Shaping a nanobody against an acyl carrier protein

How can a binder cover greasy side chains when acidic ones sit among them? Burying nonpolar surface is favorable, but burying a charge without a partner is costly. That is the problem posed by this acyl carrier protein from an unclassified Streptomyces.

Target sequence: MDTPASPQSPRTASPQAPGTSDLITGMLVDKFEVDRAAVTPDALMTDLLVDSLMAVELAVTLKDELKVVVTEDELRELPFAEFASRVDGRRGR

Starting nanobody: QVQLVETGGGLVQAGGSLRLSCAASGNTSNIIAMGWYRQAPGKQRELVAAISIEGRTLYADSVQGRFTISRDNAKNAVYLQMNSLTPEDTAVYFCNAMVPDPSSGNALLFYWGQGTQVTVSS

A model of the two together, with the target as the first chain:
């Protein structure tokens, strides 16, 4: 039972099962009212987190919900896709 | 190491007020933000309010206009004035402090107090 059910059709923005990128996008949209359309792979994290305290809250949320620690530089310097990839690689550690 | 001590919780009637206090001690010079989080039974811990060392503030939507966070630089303390309390504000409230750790590539470390219970009765 480790094979997921076959997708019936592709999702509009996320053709795969929900993953770390989708979780972080949800946090940004739900907690910080970031426009979902602004959360693109090339968007810089610093542009999505316009207030330094939004970055603080995201860092706390990632520790609480995903058990992932991030750095200040990652929140400031990375595009979204790279940030999400690093978070994904740290999950379960 | 940073140690955080909360005070000011308790039982209050709906519509009432409480003021929470949090004092930081230990290695406090590198704190970049402090804040209050809360956790109700069966729910995830959520942000209530935060304040940076520069004095910028952030509030959860559910408390905006009712709660005020403030900081006393001389005492390394933060306060949460909670007005117009409702039963939905019932939770354990935790103070936290955020410190980047230069020895770990500026990994963001969080220090938490033990929490103080706030109970708002109807």
């Amino acid at each position: 039972m480790d094979t997921p059910a076959s997708p019936q059709s592709p999702r509009t923005a996320s053709p795969q099962a929900p993953g770390t990128s989708d979780l972080i996008t949800g946090m940004l949209v739900d907690k910080f009212e970031v426009d979902r359309a602004a959360v693109t792979p090339d968007a810089l994290m610093t542009d999505l987190l316009v207030d330094s305290l939004m970055a603080v809250e995201l860092a706390v949320t990632l520790k609480d919900e995903l058990k992932v620690v991030v750095t200040e530089d990652e929140l400031r310097e990375l595009p979204f896709a790279e940030f999400a990839s690093r978070v994904d690689g740290r999950r379960g550690r | 190491q940073v140690q955080l001590v909360e005070t000011g919780g308790g039982l209050v009637q709906a519509g009432g007020s409480l003021r929470l206090s949090c004092a930081a001690s230990g290695n406090t010079s590198n704190i970049i933000a402090m804040g209050w989080y809360r956790q109700a039974p069966g729910k995830q811990r959520e942000l209530v309010a935060a304040i940076s060392i520069e004095g910028r503030t952030l509030y959860a939507d559910s408390v905006q206009g009712r709660f005020t966070i403030s900081r006393d630089n001389a005492k390394n303390a933060v306060y949460l004035q909670m007005n117009s309390l409702t039963p939905e504000d019932t939770a354990v409230y935790f103070c936290n402090a955020m410190v980047p750790d230069p020895s770990s590539g500026n990994a963001l470390l969080f220090y938490w107090g033990q929490g103080t219970q706030v109970t708002v009765s109807s």

All structures and outcomes here are computed, not measured, and each effect rests on how a model rates the interface it predicts. Numbering runs sequentially along each chain, not by an antibody scheme. Edits are always to the nanobody, and each variant is compared with the parent, the best design so far.

1. The starting design has no reliable pose, so its contacts are unknown. What does changing arginine 56 to threonine in CDR2 do? Prediction: The variant ranks higher and becomes the parent. A pose emerges with Thr56 grazing target Asp51 and Leu53, though such light contacts do not explain the gain.

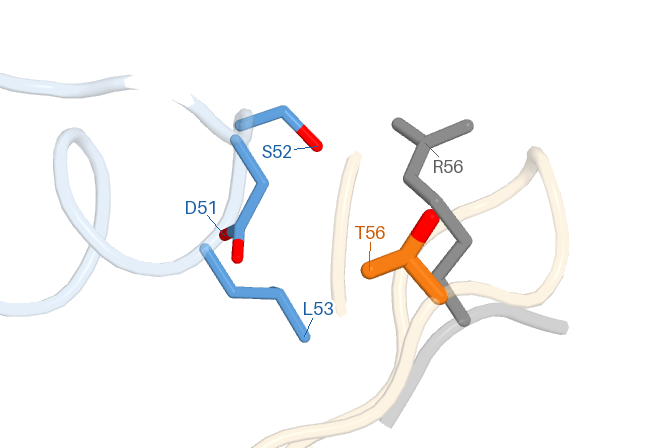
Arginine 56 to threonine near target Asp51 and Leu53, with the old side chain gray, the new one orange and target residues blue. Dashes in these pictures mark polar contacts in a single prediction; the text goes by what most predictions agree on, which may be fewer bonds.

2. Ala50 in CDR2 rests on target Leu53, and Pro100 in CDR3 brushes target Glu72. What follows from alanine 50 to glycine with proline 100 to methionine? Prediction: The pair is expected to hurt, and the pose becomes uncertain. Losing the alanine's methyl group may matter, but neither edit is isolated.

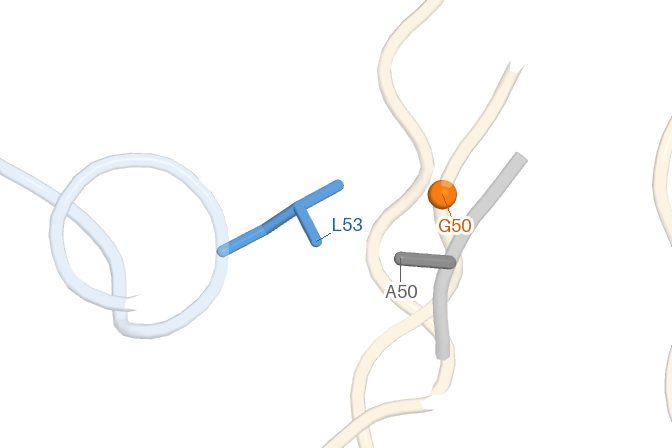
Alanine 50 to glycine beside target Leu53.

3. Ala33 in CDR1 contacts target Val56, while Phe110 in CDR3 covers target Ala59, Val60 and Lys63. How do alanine 33 to tryptophan and phenylalanine 110 to tryptophan fare together? Prediction: Predicted affinity decreases sharply, with no dependable pose. One or both large rings may crowd the target helix.

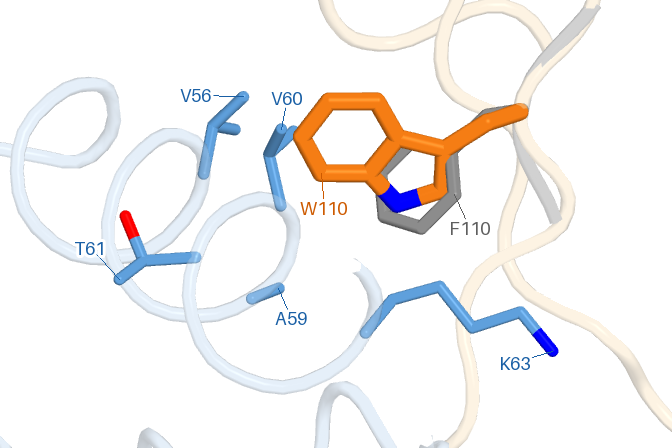
Phenylalanine 110 to tryptophan, overlaid on the parent's pose near target Ala59, Val60 and Lys63.

4. Ile32 in CDR1 skims target Glu72, and Thr57 in CDR2 skims target Leu53. What about isoleucine 32 to valine plus threonine 57 to glycine? Prediction: This variant underperforms in silico and has no settled placement. Such faint contacts offer little explanation.

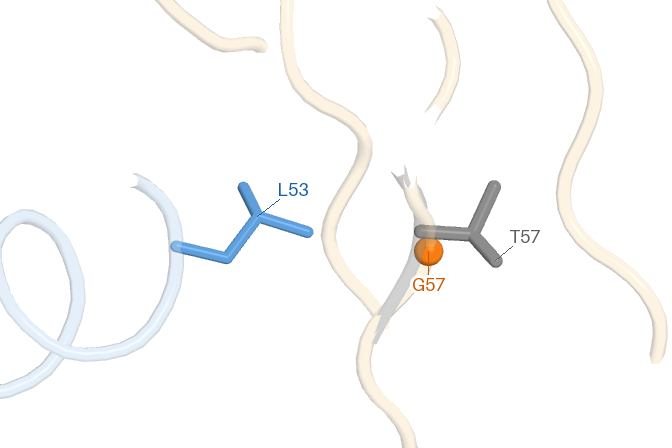
Threonine 57 to glycine near target Leu53.

5. Asn106 in CDR3 forms a backbone-to-backbone hydrogen bond with target Glu72. What happens on changing asparagine 106 to valine? Prediction: It ranks far lower, and the model cannot place it reliably. Valine branches close to the backbone and may disfavor the loop shape that this bond needs.

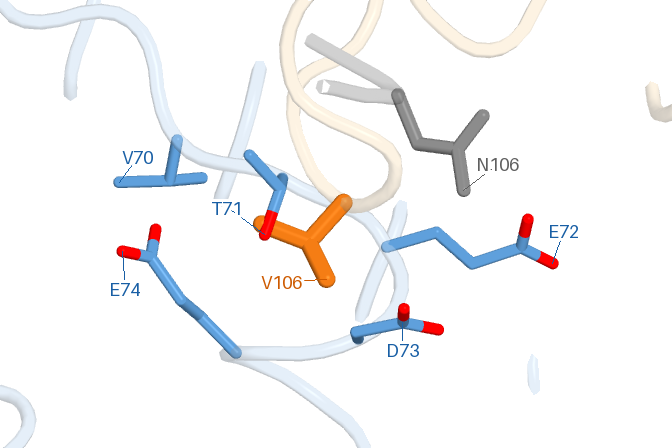
Asparagine 106 to valine, overlaid on the parent's pose near target Thr71, Glu72 and Asp73.

6. In CDR2, Ser52 lies against target Leu53, while Glu54 has no lasting contact. What comes of serine 52 to leucine with glutamate 54 to histidine? Prediction: Predicted affinity is much lower and the pose is unresolved. Leucine may be too bulky here, although histidine could contribute.

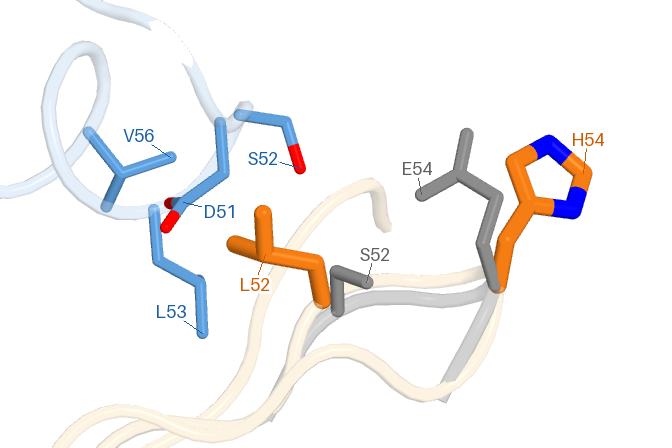
Serine 52 to leucine and glutamate 54 to histidine, overlaid on the parent's pose near target Asp51 and Leu53.

7. Ile51 in CDR2 only brushes target Leu53, and Glu54 holds no steady partner. How does the design respond to isoleucine 51 to valine and glutamate 54 to aspartate? Prediction: The ranking is about level, so the parent stays. Contacts are unchanged, plausibly because both edits preserve the chemistry of peripheral positions.

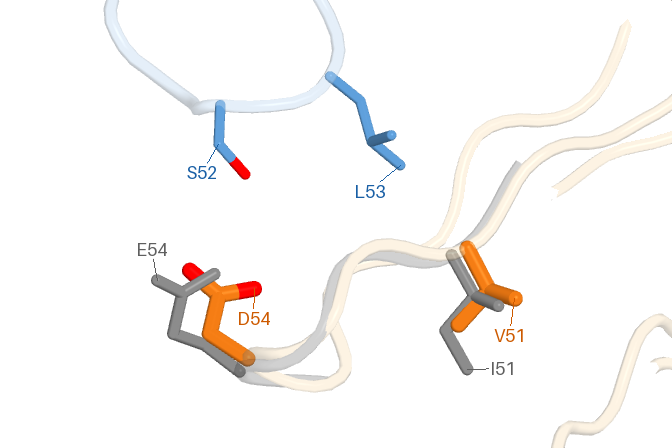
Isoleucine 51 to valine and glutamate 54 to aspartate near target Ser52 and Leu53.

8. Thr56 grazes target Asp51 and Leu53, and Asn106 bonds to the backbone of target Glu72. Where do threonine 56 to valine and asparagine 106 to tyrosine lead? Prediction: The variant ranks lower, without a trustworthy pose. The earlier valine result casts suspicion on position 106, but losing the threonine hydroxyl may also count.

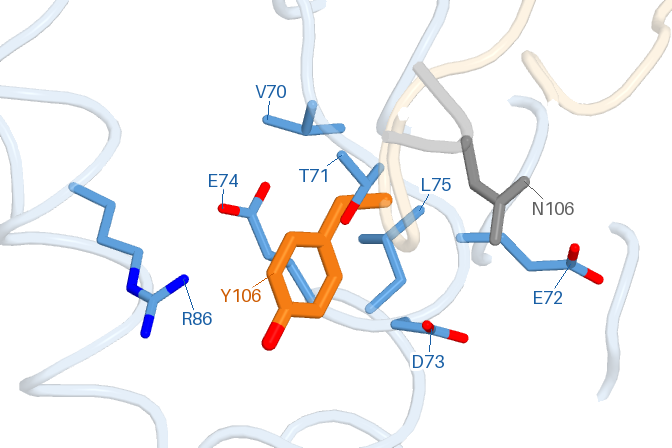
Asparagine 106 to tyrosine, overlaid on the parent's pose near target Glu72, Asp73 and Glu74.

9. Ala33 sits against target Val56. What does alanine 33 to isoleucine do alone? Prediction: It is expected to hurt, leaving the binding mode unclear. Together with the tryptophan variant, this suggests little spare room here.

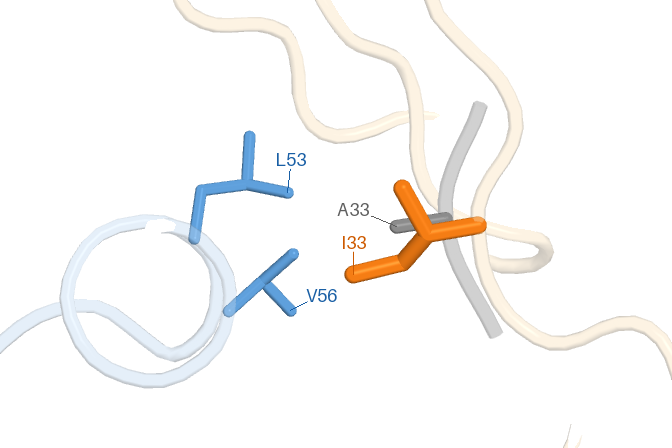
Alanine 33 to isoleucine beside target Leu53 and Val56.

10. Pro100 makes glancing contact with target Glu72. What is the effect of proline 100 to valine? Prediction: Predicted affinity is essentially unchanged, and the parent is kept. Val100 presses against target Glu72 and Thr56 against target Leu53, so closer contact need not mean a higher rank.

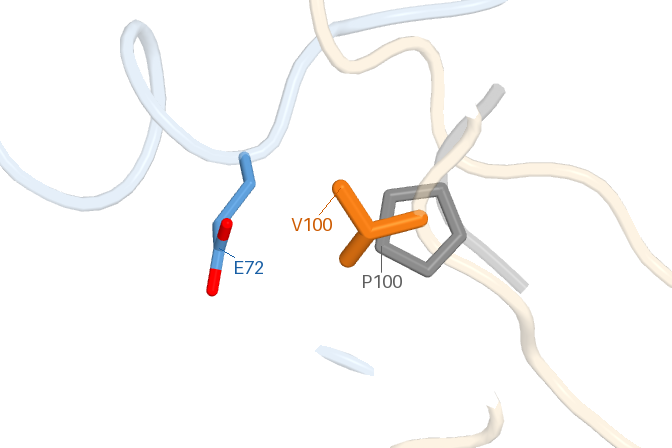
Proline 100 to valine beside target Glu72.

11. Leu108 in CDR3 packs against target Thr71 and Glu72, and its backbone hydrogen-bonds to that of target Val70. How does leucine 108 to arginine fare? Prediction: It underperforms badly in silico, and no clear pose remains. Despite the nearby acid, this spot probably needs nonpolar packing more than a positive charge.

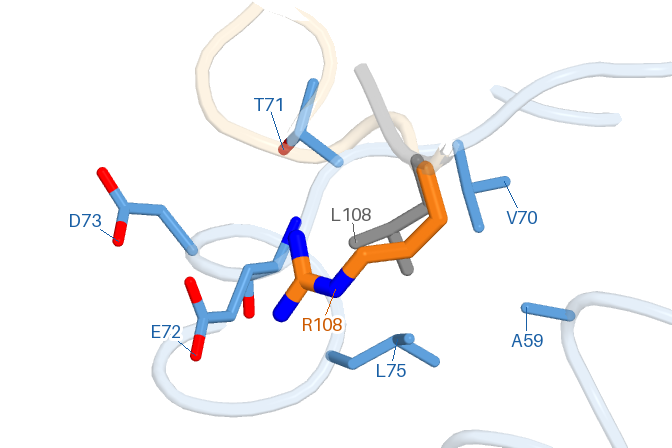
Leucine 108 to arginine, overlaid on the parent's pose near target Val70, Thr71 and Glu72.

12. The nanobody's Ser52 leans on target Leu53. What does serine 52 to threonine bring? Prediction: Predicted affinity decreases and the pose is in doubt. Even one extra methyl group may be too much, consistent with the leucine variant.

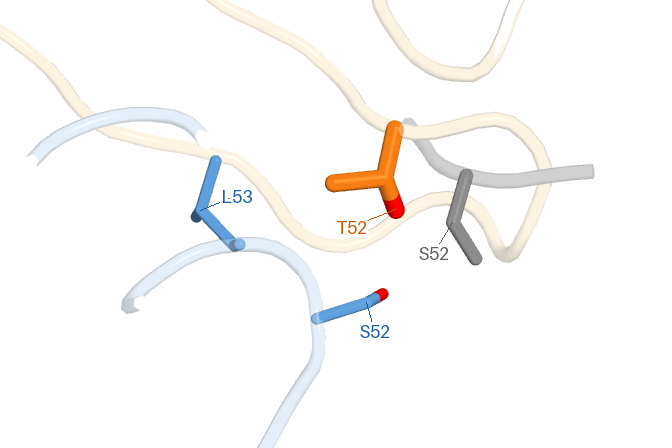
Serine 52 to threonine beside target Ser52 and Leu53.

13. In CDR3, Met98 rests on target Val56 and Pro100 grazes target Glu72. What results from methionine 98 to valine with proline 100 to valine? Prediction: The variant ranks far higher, and both edits carry forward. Each valine keeps its predecessor's contact. Since Val100 alone is neutral, the gain points to Val98, possibly in concert with it. A compact side chain may fit target Val56 better than flexible methionine does.

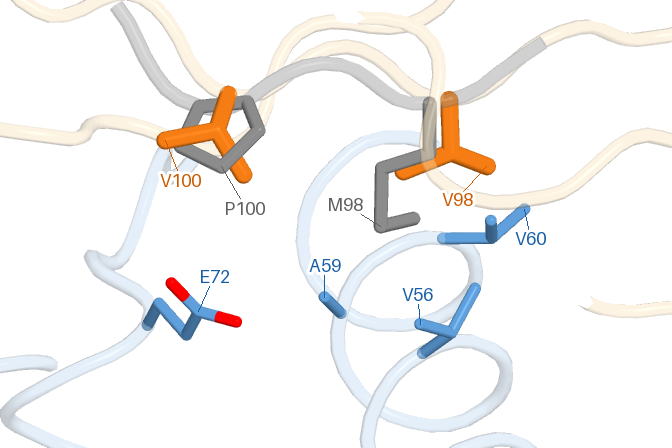
Methionine 98 to valine and proline 100 to valine near target Val56 and Glu72.

14. Asn106 bonds to the backbone of target Glu72, and Phe110 spans target Ala59, Val60 and Lys63. What about asparagine 106 to glycine with phenylalanine 110 to valine? Prediction: Predicted affinity increases greatly, making this the parent. Gly106 keeps the backbone bond, Val110 packs only on target Val60, and the nanobody's Ser52 stops packing on target Leu53. Glycine may ease the loop's turn, or valine may let it sit closer, but their shares cannot be separated.

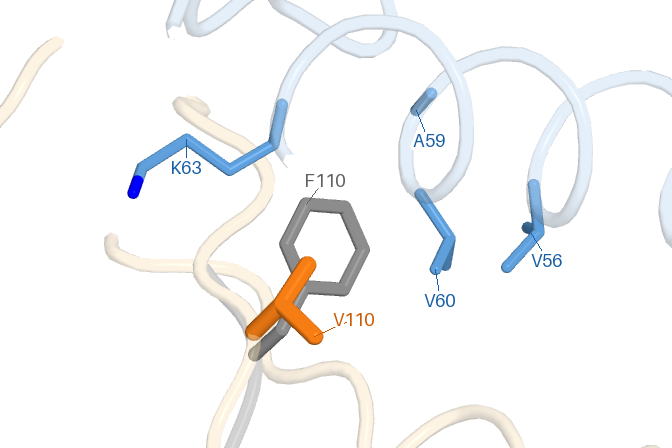
Phenylalanine 110 to valine near target Ala59, Val60 and Lys63.

15. Thr56 now skims target Leu53, and Val98 contacts target Val56. How do threonine 56 to arginine and valine 98 to leucine compare? Prediction: Together they are expected to hurt. Yet Arg56 forms a salt bridge with target Asp51, and both Leu98 and Ala33 pack on target Val56. An exposed salt bridge may be worth little, or leucine may fit less well.

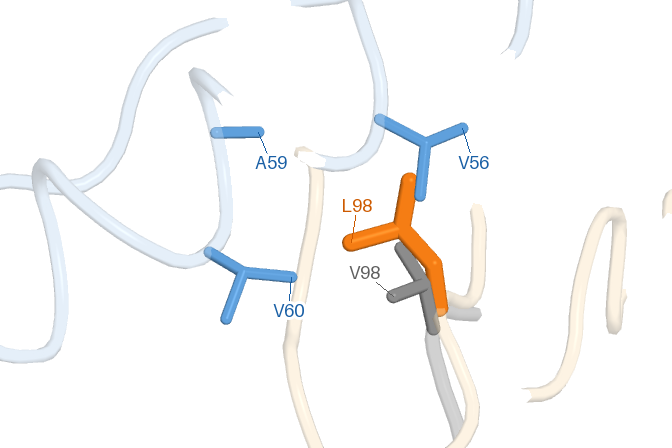
Valine 98 to leucine near target Val56, Ala59 and Val60.

16. Ala50 meets target Leu53 and Glu57, while Ala107 in CDR3 brushes target Val69, Val70 and Thr71. What follows from alanine 50 to lysine with alanine 107 to tyrosine? Prediction: The variant roughly ties with the parent, which stays. Lys50 adds a salt bridge to target Glu57 and reaches target Val56, and Tyr107 packs against the loop that alanine brushed. Packing grows elsewhere too, although Val100 loses its hold on target Glu72. The cost of burying charge may offset the gains.

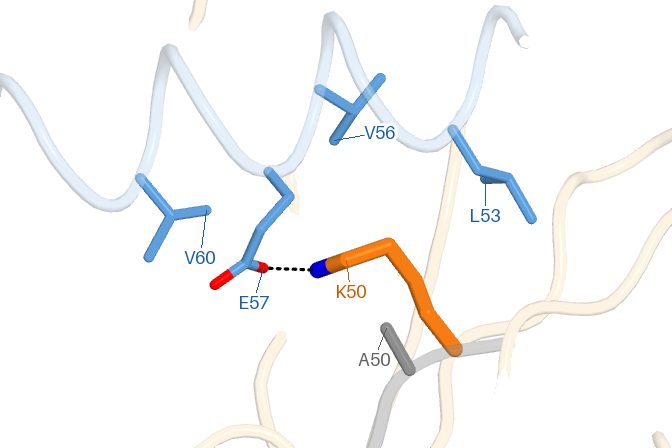
Alanine 50 to lysine near target Leu53, Val56 and Glu57.

17. Leu58 in CDR2 covers target Leu53, Met54 and Glu57. Leu108 covers target Ala59, Thr71 and Glu72. What happens with leucine 58 to glutamate and leucine 108 to asparagine? Prediction: Predicted affinity is lower. Glu58 lies near the like charges of target Asp51 and Glu57, and framework Tyr37 loses its hydrogen bond to the latter. Asn108 keeps the backbone bond to target Val70 and gains a hydrogen bond to target Glu72, but of its packing partners retains only target Ala59. Repulsion and lost nonpolar contact are plausible causes.

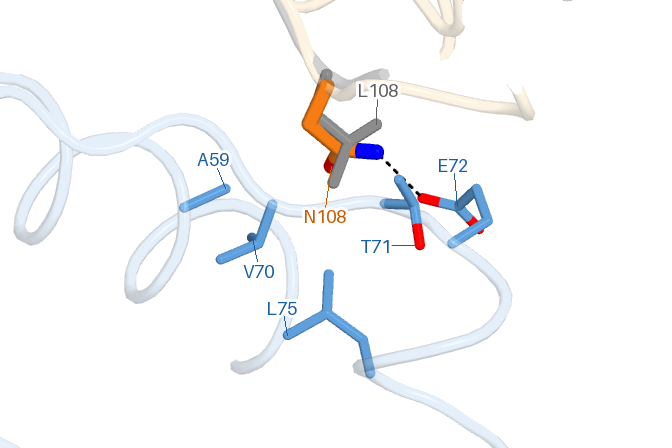
Leucine 108 to asparagine near target Ala59, Val70 and Glu72.

The best design is variant 14, carrying Thr56, Val98, Val100, Gly106 and Val110. It ranks far above the start and has a confidently predicted interface.

Final nanobody: QVQLVETGGGLVQAGGSLRLSCAASGNTSNIIAMGWYRQAPGKQRELVAAISIEGTTLYADSVQGRFTISRDNAKNAVYLQMNSLTPEDTAVYFCNAVVVDPSSGGALLVYWGQGTQVTVSS

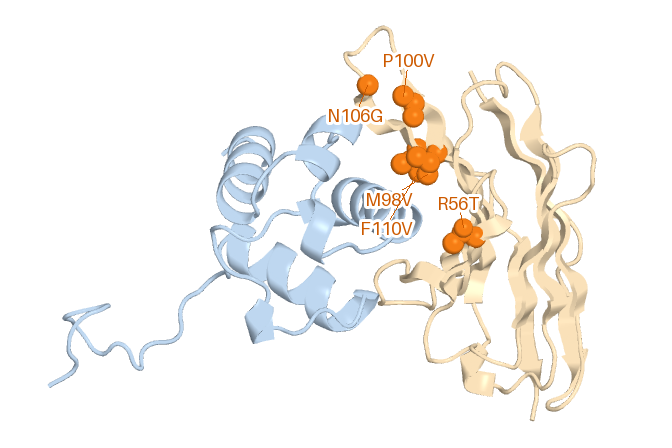
The final complex, with the target pale blue, the nanobody pale orange and side chains that differ from the start as orange spheres.

What does this target want? The predictions favor compact nonpolar groups against its helix: the nanobody's Val98 on target Val56, Val110 on target Val60, and Ala50 and Leu58 on target Leu53. Along target Val70 to Glu72, they favor backbone hydrogen bonds from Gly106 and Leu108, supported by the leucine's packing. Threonine is preferred to arginine at nanobody position 56.

The framework contributes too, though no variant edits it. Tyr37 hydrogen-bonds to target Glu57, Leu47 packs on that residue, Trp112 covers target Val60, and Arg45 pairs with target Asp64.

The predictions argue against enlarging the nanobody's Ala33 or Ser52, placing valine at 106 or putting a charge at 108. With less certainty, since the edits come in pairs, they disfavor an acid at 58 and tryptophan at 110. Fit appears to count for more than added contacts or salt bridges.